The target is an acyl carrier protein from *Micromonospora*, a small helical protein that carries growing acyl chains during biosynthesis. Its sequence is: MSESSSQPEAVTVDQVAAEIVSPVLGVPSVAPDEDFFDHDATSLHLVRMAADAYQRYGVELPLPELFDEPTARGLCRLIREELGAAAGTP

The binder is a nanobody, a single antibody domain that reaches its target mainly through three variable loops, CDR1 to CDR3. Its starting sequence is: QVQLQESGGGLVQPGGSLRLSCIASGRTSSIEVVGWFRQVPGKERTFVSGIDWDGGITYYVNSVKGRFTISRDRAKNTVYLQMNSLKPEDTAVYYCAADILGELDDYWGQGTQVTVSS

Predicted structure:
């Protein structure tokens, strides 16, 4: 089963780093608080991370907030927040 | 292997509208996302809007939400940026850029000038 978790607390920073951040940046790993732009990320790479998050978790991230905290921890936080909002709606 | 060409810039008055186009050619099947950026002389390029090529999900910076709309026509390999309610601070050279599957570097167009002035 490669299905993404729909529970916010089941999404971890390590999972987001390994499945989204590292593949987009082309590096073997990233630390949770490592700034993407220190790895020569471009703004379009961050758009790709948001697109990958949609494919895996079904969430539409507020991209400006990712630019404000461009780290695996920041991306994980945004995913968790969107998953919590979606779960609370219906 | 991907080439991008912008068009549609020009001079408009505040409150006016412009529609930018970005035509992709070459090996376009590997495009993952396309984005619009803008640059004021002496400053770095900044992200404006982006679109996921296959899924069509759109992204905007806060300063353009509600005024700009990005869209794509996959049959024409073209991305559009409809810019409404233009303000003088929108004056810049606008570039389109594409992120390609398996490549770290982005492909860029040559830019099109947008000037919002009375």
């Amino acid at each position: 089963m490669s299905e993404s978790s729909s529970q916010p607390e089941a999404v971890t920073v390590d999972q987001v780093a390994a499945e989204i951040v590292s593949p987009v940046l082309g590096v073997p790993s990233v630390a949770p608080d490592e700034d993407f732009f220190d790895h020569d990320a471009t703004s379009l790479h961050l758009v790709r991370m948001a697109a990958d998050a949609y494919q895996r978790y079904g969430v539409e991230l507020p991209l400006p907030e990712l630019f404000d905290e461009p780290t695996a921890r920041g991306l994980c936080r945004l995913i968790r927040e969107e998953l919590g909002a979606a779960a609370g709606t219906p | 292997q991907v080439q991008l060409q912008e068009s549609g810039g020009g001079l408009v008055q505040p409150g006016g509208s412009l529609r930018l186009s970005c035509i992709a050619s070459g090996r376009t099947s590997s495009i993952e996302v396309v984005g619009w950026f803008r640059q004021v002389p002496g400053k770095e390029r900044t992200f404006v809007s982006g679109i996921d090529w296959d899924g069509g999900i759109t992204y905007y910076v806060n300063s353009v939400k509600g005024r700009f709309t990005i869209s794509r026509d996959r049959a024409k390999n073209t991305v559009y940026l409809q810019m409404n309610s233009l303000k003088p601070e929108d004056t810049a050279v606008y570039y389109c850029a594409a992120d390609i599957l398996g490549e770290l570097d982005d492909y860029w167009g040559q830019g099109t000038q947008v000037t919002v002035s009375s």

Both chains are numbered sequentially from their first residue. What does the nanobody meet on the target? Mostly a helical face: Leu44, Val47, Ala50, Ala51 and Leu63 offer a greasy surface, Arg48 adds a positive charge, and Thr42 and His45 add polar groups. In the starting design, binder Val33 and Glu32 (CDR1) meet target Arg48, and Val33 also lies against Leu44 and Val47. Binder Tyr59 (CDR2) covers target Val47, Ala50 and Leu63, while framework residues Phe37 and Phe47 add aromatic bulk. In CDR3, binder Asp106 hydrogen-bonds to target Thr42. Every structure and every effect on binding described here is computed by a prediction model, not measured at the bench.

## Val33Tyr + Tyr59Asp

What happens when CDR1 Val33 becomes a large aromatic, and CDR2 Tyr59 becomes a small acid?

Prediction: the mutant ranks worse, and the parent sequence stays as it is. Val33 lies against target Leu44, Val47 and Arg48; Tyr59 covers Val47, Ala50 and Leu63. The model finds no reliable placement for the mutant, so its new contacts cannot be read. A likely reason is that Asp59 puts a negative charge against a greasy patch.

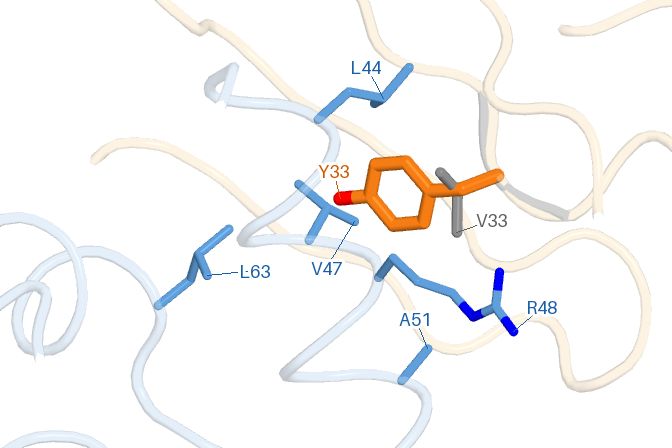
Val33Tyr laid onto the earlier design's pose, with the old side chain gray, the new one orange, and target residues Leu44, Val47, Arg48, Ala51 and Leu63 blue. In every panel, a dashed line is a polar contact in that particular model; the discussion ignores those that don't recur across predictions.

## Val33Leu + Asp52Glu

Suppose the changes are gentler: Val33 gains one carbon as Leu, and CDR2 Asp52 keeps its charge but grows longer as Glu. Does the interface tolerate that?

Prediction: a loss, so the parent sequence is kept. Val33 touches target Leu44, Val47 and Arg48, and Asp52 rests on Ala51. With the mutant's pose uncertain, neither mutation can be singled out. Leu is as greasy as Val, so extra size at position 33 may be the difficulty.

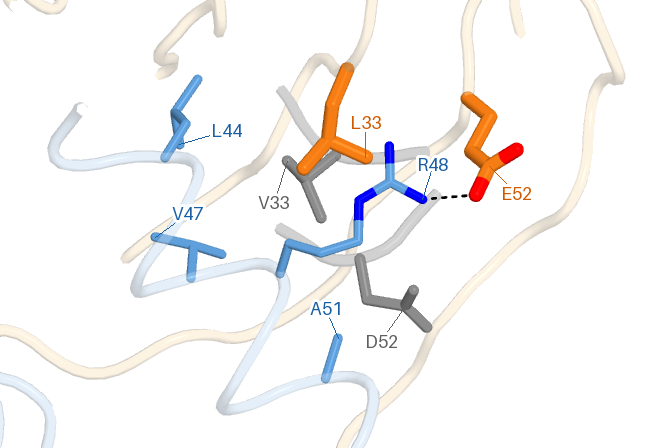
Val33Leu and Asp52Glu beside target residues Leu44, Val47, Arg48 and Ala51.

## Glu32Trp + Ala98Phe

Glu32 in CDR1 forms a salt bridge with target Arg48. What if it becomes Trp, while Ala98 in CDR3, at the edge of target Leu44, becomes Phe?

Prediction: affinity is essentially unchanged, and the parent sequence stands. Trp32 gives up the salt bridge but still lies against Arg48, and binder Asp99 now leans on that arginine too. Phe98 touches Leu44 as lightly as Ala98 did. Perhaps the broad aromatic surface of Trp makes up for the lost charge pairing.

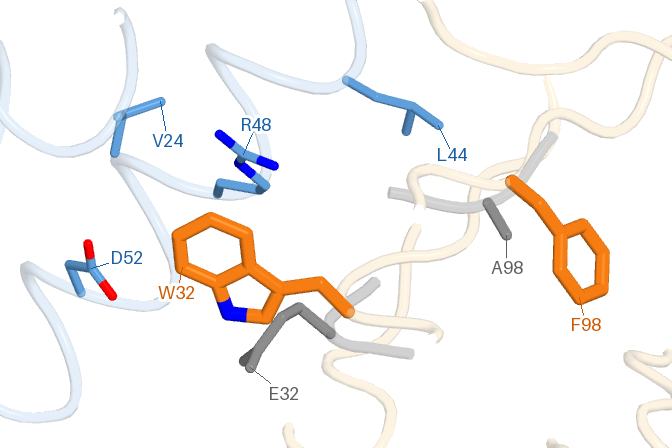
Glu32Trp and Ala98Phe near target residues Val24, Leu44, Arg48 and Asp52.

## Ala98Met + Leu104Asn

Leu104, in CDR3, makes a hydrogen bond to target His45 through its backbone. Does the side chain matter if it turns polar, with Ala98 becoming Met at the same time?

Prediction: this mutant is expected to bind about as well as the parent sequence, which is retained. Met98 still only grazes target Leu44. Asn104 loses the backbone hydrogen bond and keeps just a light touch on His45. That bond seems to contribute little here, though a small gain from Met98 could be hiding its cost.

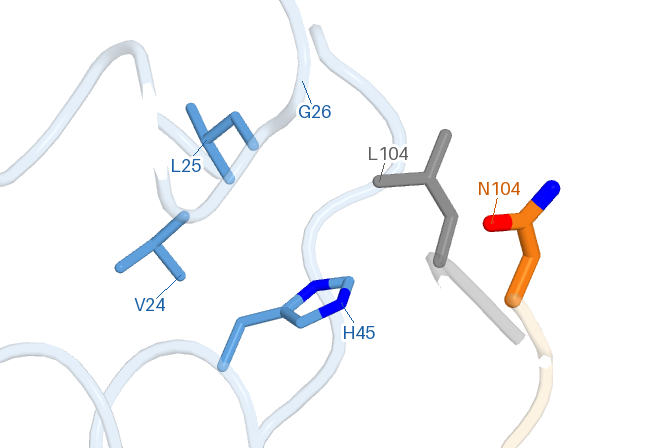
Leu104Asn near target residues Val24, Leu25, Gly26 and His45.

## Val33Phe + Leu104Gln

Now Val33 becomes Phe, an aromatic without Tyr's hydroxyl, and Leu104 becomes Gln. Is a purely greasy ring more welcome in CDR1?

Prediction: the effect is negative, and the parent sequence is unchanged. Val33 had its three target neighbors, Leu44, Val47 and Arg48, and Leu104 its backbone hydrogen bond to His45; the mutant's own contacts are too uncertain to describe. Phe33 is much larger than Val, which again makes crowding a plausible cause, though Gln104 may share the blame.

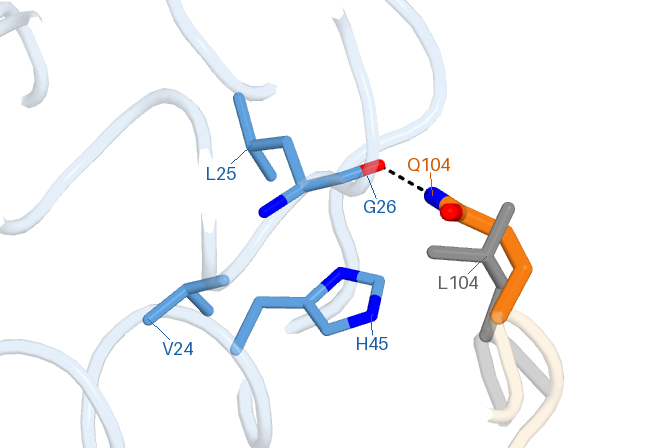
Leu104Gln near target residues Val24, Leu25, Gly26 and His45.

## Gly35Ser + Leu104Phe

Gly35, at the end of CDR1, has no side chain and lies at the margin of target Leu44. What follows if it becomes Ser, and Leu104 becomes Phe?

Prediction: predicted affinity falls, so the parent sequence goes forward untouched. The original Leu104 bonds to target His45 through its backbone, but the mutant yields no dependable pose. Ser35 adds both bulk and polarity where there was neither, a possible cause that Phe104 leaves unproven.

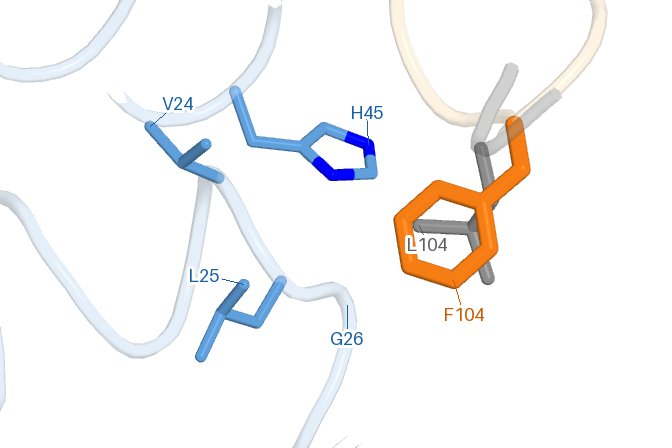
Leu104Phe near target residues Val24, Leu25, Gly26 and His45.

## Asp99Tyr + Leu101Phe

Asp99, in CDR3, sits against target Leu44, and Leu101 skims Arg48. Can two aromatics do better?

Prediction: the mutant is expected to be a weaker binder, and the parent sequence remains. No trustworthy contacts emerge for either new ring. Tyr99 removes a negative charge close to target Arg48, which may explain the drop, though Leu101Phe could also contribute.

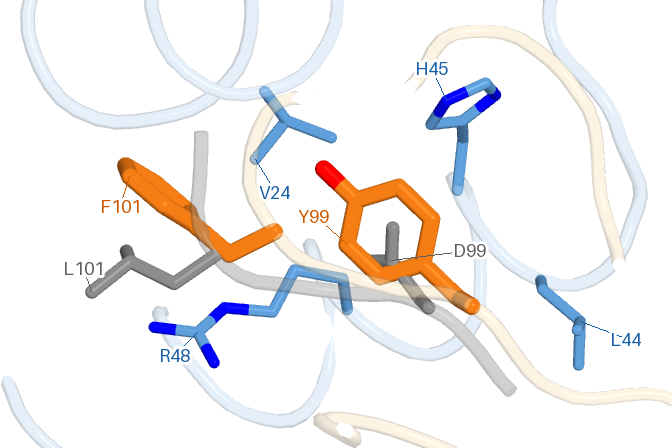
Asp99Tyr and Leu101Phe near target residues Val24, Leu44, His45 and Arg48.

## Tyr59Phe + Leu104Lys

What if Tyr59 loses only its hydroxyl, becoming Phe, while Leu104 becomes a positively charged Lys?

Prediction: a gain, and this mutant becomes the new parent sequence. Phe59 keeps target Val47, Ala50 and Leu63 and adds Ala51. Lys104 gives up the backbone hydrogen bond to His45 for light touches on Asp40, Thr42 and His45. A ring without a hydroxyl plausibly suits this greasy patch better, but the two mutations were not separated.

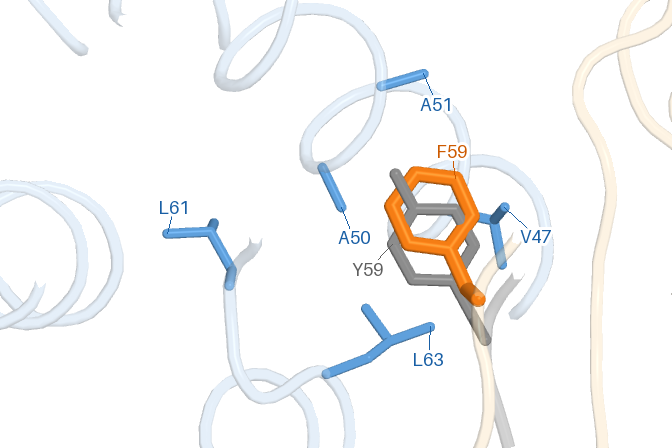
Tyr59Phe near target residues Val47, Ala50, Ala51, Leu61 and Leu63.

## Val33Ala + Phe59Tyr + Lys104Ile

Three positions move together: Val33 shrinks to Ala, Phe59 regains its hydroxyl as Tyr, and Lys104 becomes greasy Ile. Which way does the balance tip?

Prediction: far worse, and the parent sequence keeps Phe59 and Lys104. The pose dissolves into uncertainty, taking with it any clear view of how Ala33, Tyr59 or Ile104 meets the target. The return of a polar hydroxyl to the greasy patch is one candidate cause among three.

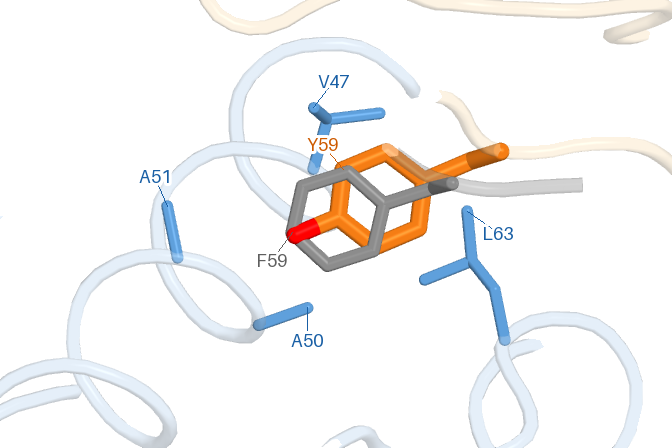
Phe59Tyr near target residues Val47, Ala50, Ala51 and Leu63.

## Ile57Leu + Phe59Leu

Ile57, in CDR2, lies against target Tyr54 and Gln55. If both it and Phe59 become Leu, is greasiness alone enough?

Prediction: the mutant ranks worse, and the parent sequence holds. Phe59 spans target Val47, Ala50, Ala51 and Leu63; what Leu59 and Leu57 would touch is unclear. Both replacements remain greasy, so the loss of the aromatic ring at position 59 may be what hurts.

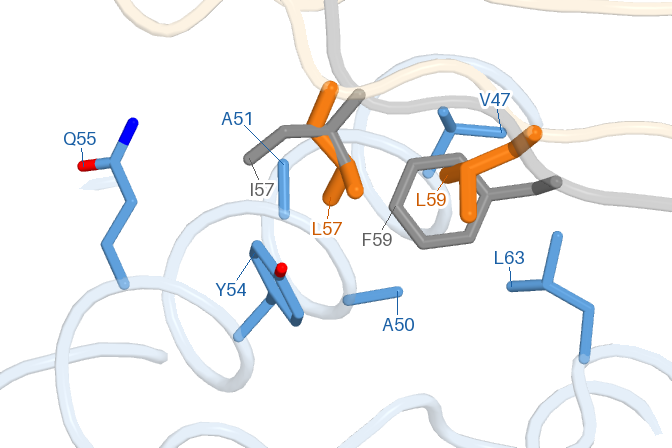
Phe59Leu and Ile57Leu near target residues Val47, Ala50, Ala51, Tyr54, Gln55 and Leu63.

## Ile57Ser + Phe59Tyr + Lys104Arg

Here Ile57 becomes small, polar Ser, Phe59 becomes Tyr, and Lys104 becomes Arg, which keeps the positive charge. Does keeping that charge protect the binder?

Prediction: predicted affinity falls, and nothing is carried forward. Ile57 had rested on target Tyr54 and Gln55, but the mutant has no pose firm enough to compare. Ser57 offers less greasy surface for target Tyr54, a reasonable but unisolated explanation.

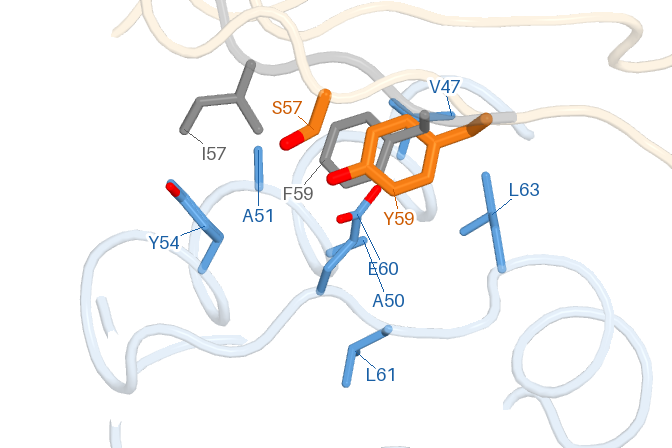
Phe59Tyr and Ile57Ser near target residues Val47, Ala50, Ala51, Tyr54, Glu60, Leu61 and Leu63.

## Val33Ala + Ile57Met

Val33 shrinks to Ala once more, this time with Phe59 and Lys104 left in place and Ile57 becoming the longer, flexible Met. What changes?

Prediction: a large gain, making this mutant the new parent sequence. Ala33 retains target Leu44 and Arg48 but releases Val47. Met57 keeps Tyr54 and drops Gln55, and Phe59 lets go of Ala51. Fewer contacts, yet a better rank: relief of crowding at position 33 could explain it, with Met57 an equally untested partner.

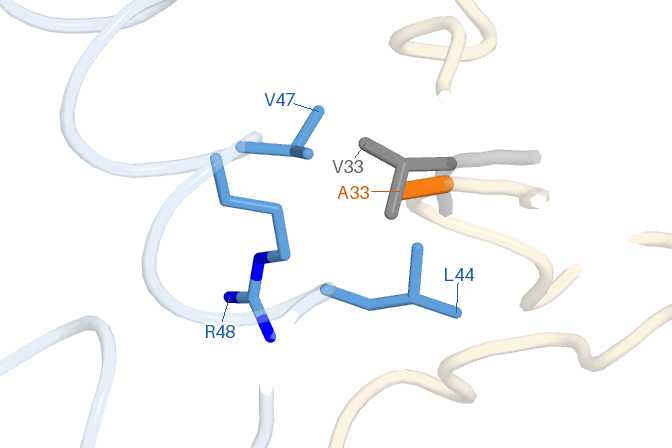
Val33Ala near target residues Leu44, Val47 and Arg48.

## Ala33Leu + Asp99Gly

In this parent sequence, Asp99 pairs its charge with target Arg48 and hydrogen-bonds to His45. What if it becomes Gly, while Ala33 grows to Leu?

Prediction: far worse, so Ala33 and Asp99 stay. Leu33 does regain target Val47 alongside Leu44 and Arg48, but Gly99 merely brushes Leu44 and Arg48. The whole pose shifts: binder Phe37 and Phe47 both leave Ser43, and Phe47 also leaves Phe67. Losing the acid that faces Arg48 probably costs more than the extra greasy contact returns.

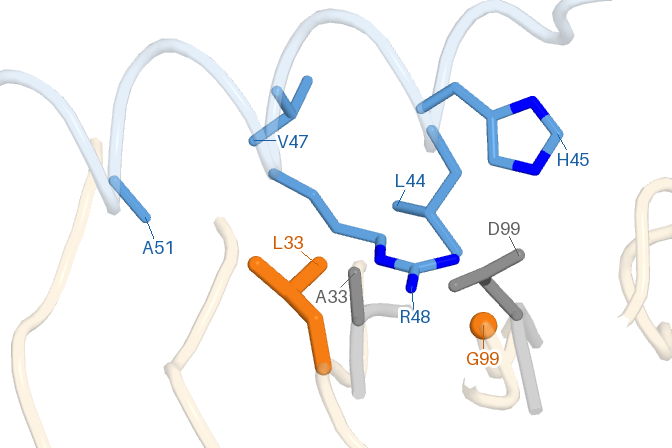
Ala33Leu and Asp99Gly near target residues Leu44, His45, Val47, Arg48 and Ala51.

## Asp52Glu + Asp54Ser + Leu101Glu

Asp52 lengthens to Glu, while Asp54 in CDR2 becomes Ser and Leu101 in CDR3 becomes Glu. The last two have no steady target contact in this parent sequence. Can they matter?

Prediction: the effect is positive, and the mutant becomes the parent sequence. Glu52 rests on target Ala51 just as Asp52 did, and positions 54 and 101 remain without steady contact. The contacts therefore do not account for the gain, nor say which mutation brings it.

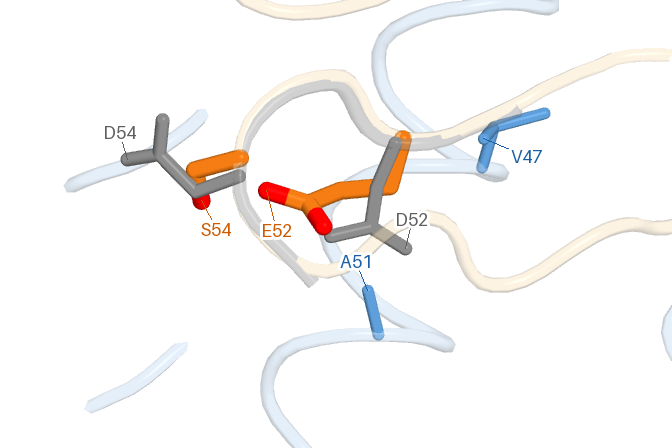
Asp52Glu and Asp54Ser near target residues Val47 and Ala51.

## Ala97Ile + Asp106Met

Asp106, in CDR3, hydrogen-bonds to target Thr42, and Ala97 skirts Leu44. What if they become Met and Ile, both greasy and both larger?

Prediction: a large loss, and the parent sequence is kept. The mutant's contacts cannot be resolved. Met106 cannot replace the acid's hydrogen bond through its own side chain, a likely part of the problem, although the added bulk of Ile97 may matter too.

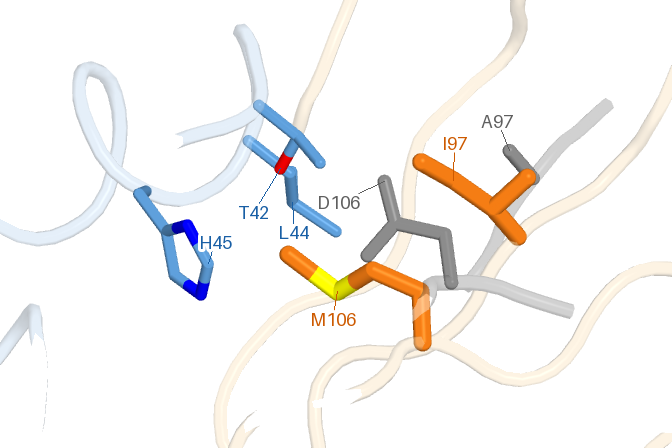
Asp106Met and Ala97Ile near target residues Thr42, Leu44 and His45.

## Val34Ser + Phe59Tyr

Finally, Val34, a CDR1 residue that just reaches target Leu44, becomes polar Ser, and Phe59 again becomes Tyr. Does the improved background absorb the change?

Prediction: this is expected to be a far weaker binder, and the parent sequence stands. Phe59 was covering target Val47, Ala50 and Leu63, and no confident arrangement replaces that. Both mutations add a hydroxyl in greasy surroundings, which fits the loss without dividing it between them.

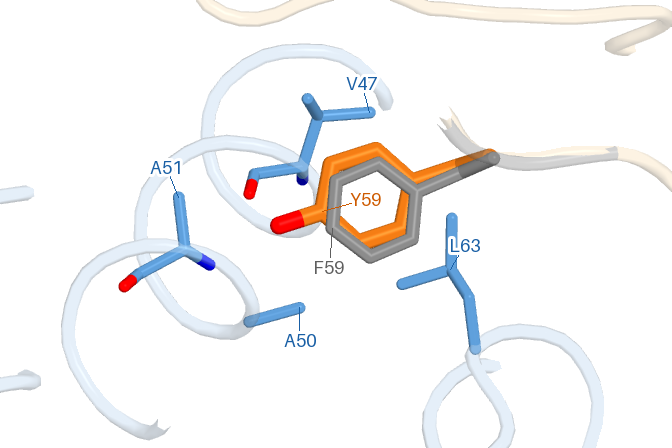
Phe59Tyr laid onto the earlier design's pose, near target residues Val47, Ala50, Ala51 and Leu63.

## What this target wants

The best design overall is the Asp52Glu + Asp54Ser + Leu101Glu mutant, which also carries Ala33, Met57, Phe59 and Lys104. It is predicted to bind far better than the starting design, with moderate confidence in its interface. Its sequence is: QVQLQESGGGLVQPGGSLRLSCIASGRTSSIEAVGWFRQVPGKERTFVSGIEWSGGMTFYVNSVKGRFTISRDRAKNTVYLQMNSLKPEDTAVYYCAADIEGEKDDYWGQGTQVTVSS

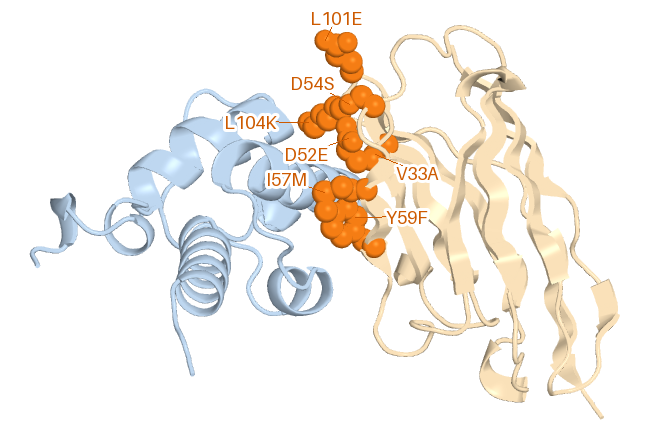
The whole final complex, with the target pale blue, the binder pale orange, and the side chains that differ from the start shown as orange spheres.

For this helical face, the predictions favor a greasy aromatic at binder position 59, over target Val47, Ala50 and Leu63. Phe sits in every improved design, while Tyr, Leu and Asp appear only in mutants that lose, always with other mutations. Position 33, against Leu44 and Arg48, seems to want a small side chain: Leu, Phe and Tyr all accompany losses, and Ala succeeds in one combination but not in another. At position 57, Met beside target Tyr54 does well, whereas Leu and Ser come with losses.

The acids in CDR3 look worth keeping: Asp99 facing Arg48 and His45, and Asp106 bonded to Thr42. Glu32 appears more replaceable, since Trp in its place costs nothing visible. Position 104 is less clear: Lys belongs to the best design, Asn is neutral, and Gln, Phe, Ile and Arg fall only in company. What to avoid, then, is bulk at position 33, polar groups within the greasy patch, and the loss of the CDR3 acids. Because most mutations were tried together, these are leanings of the model, best tested one at a time.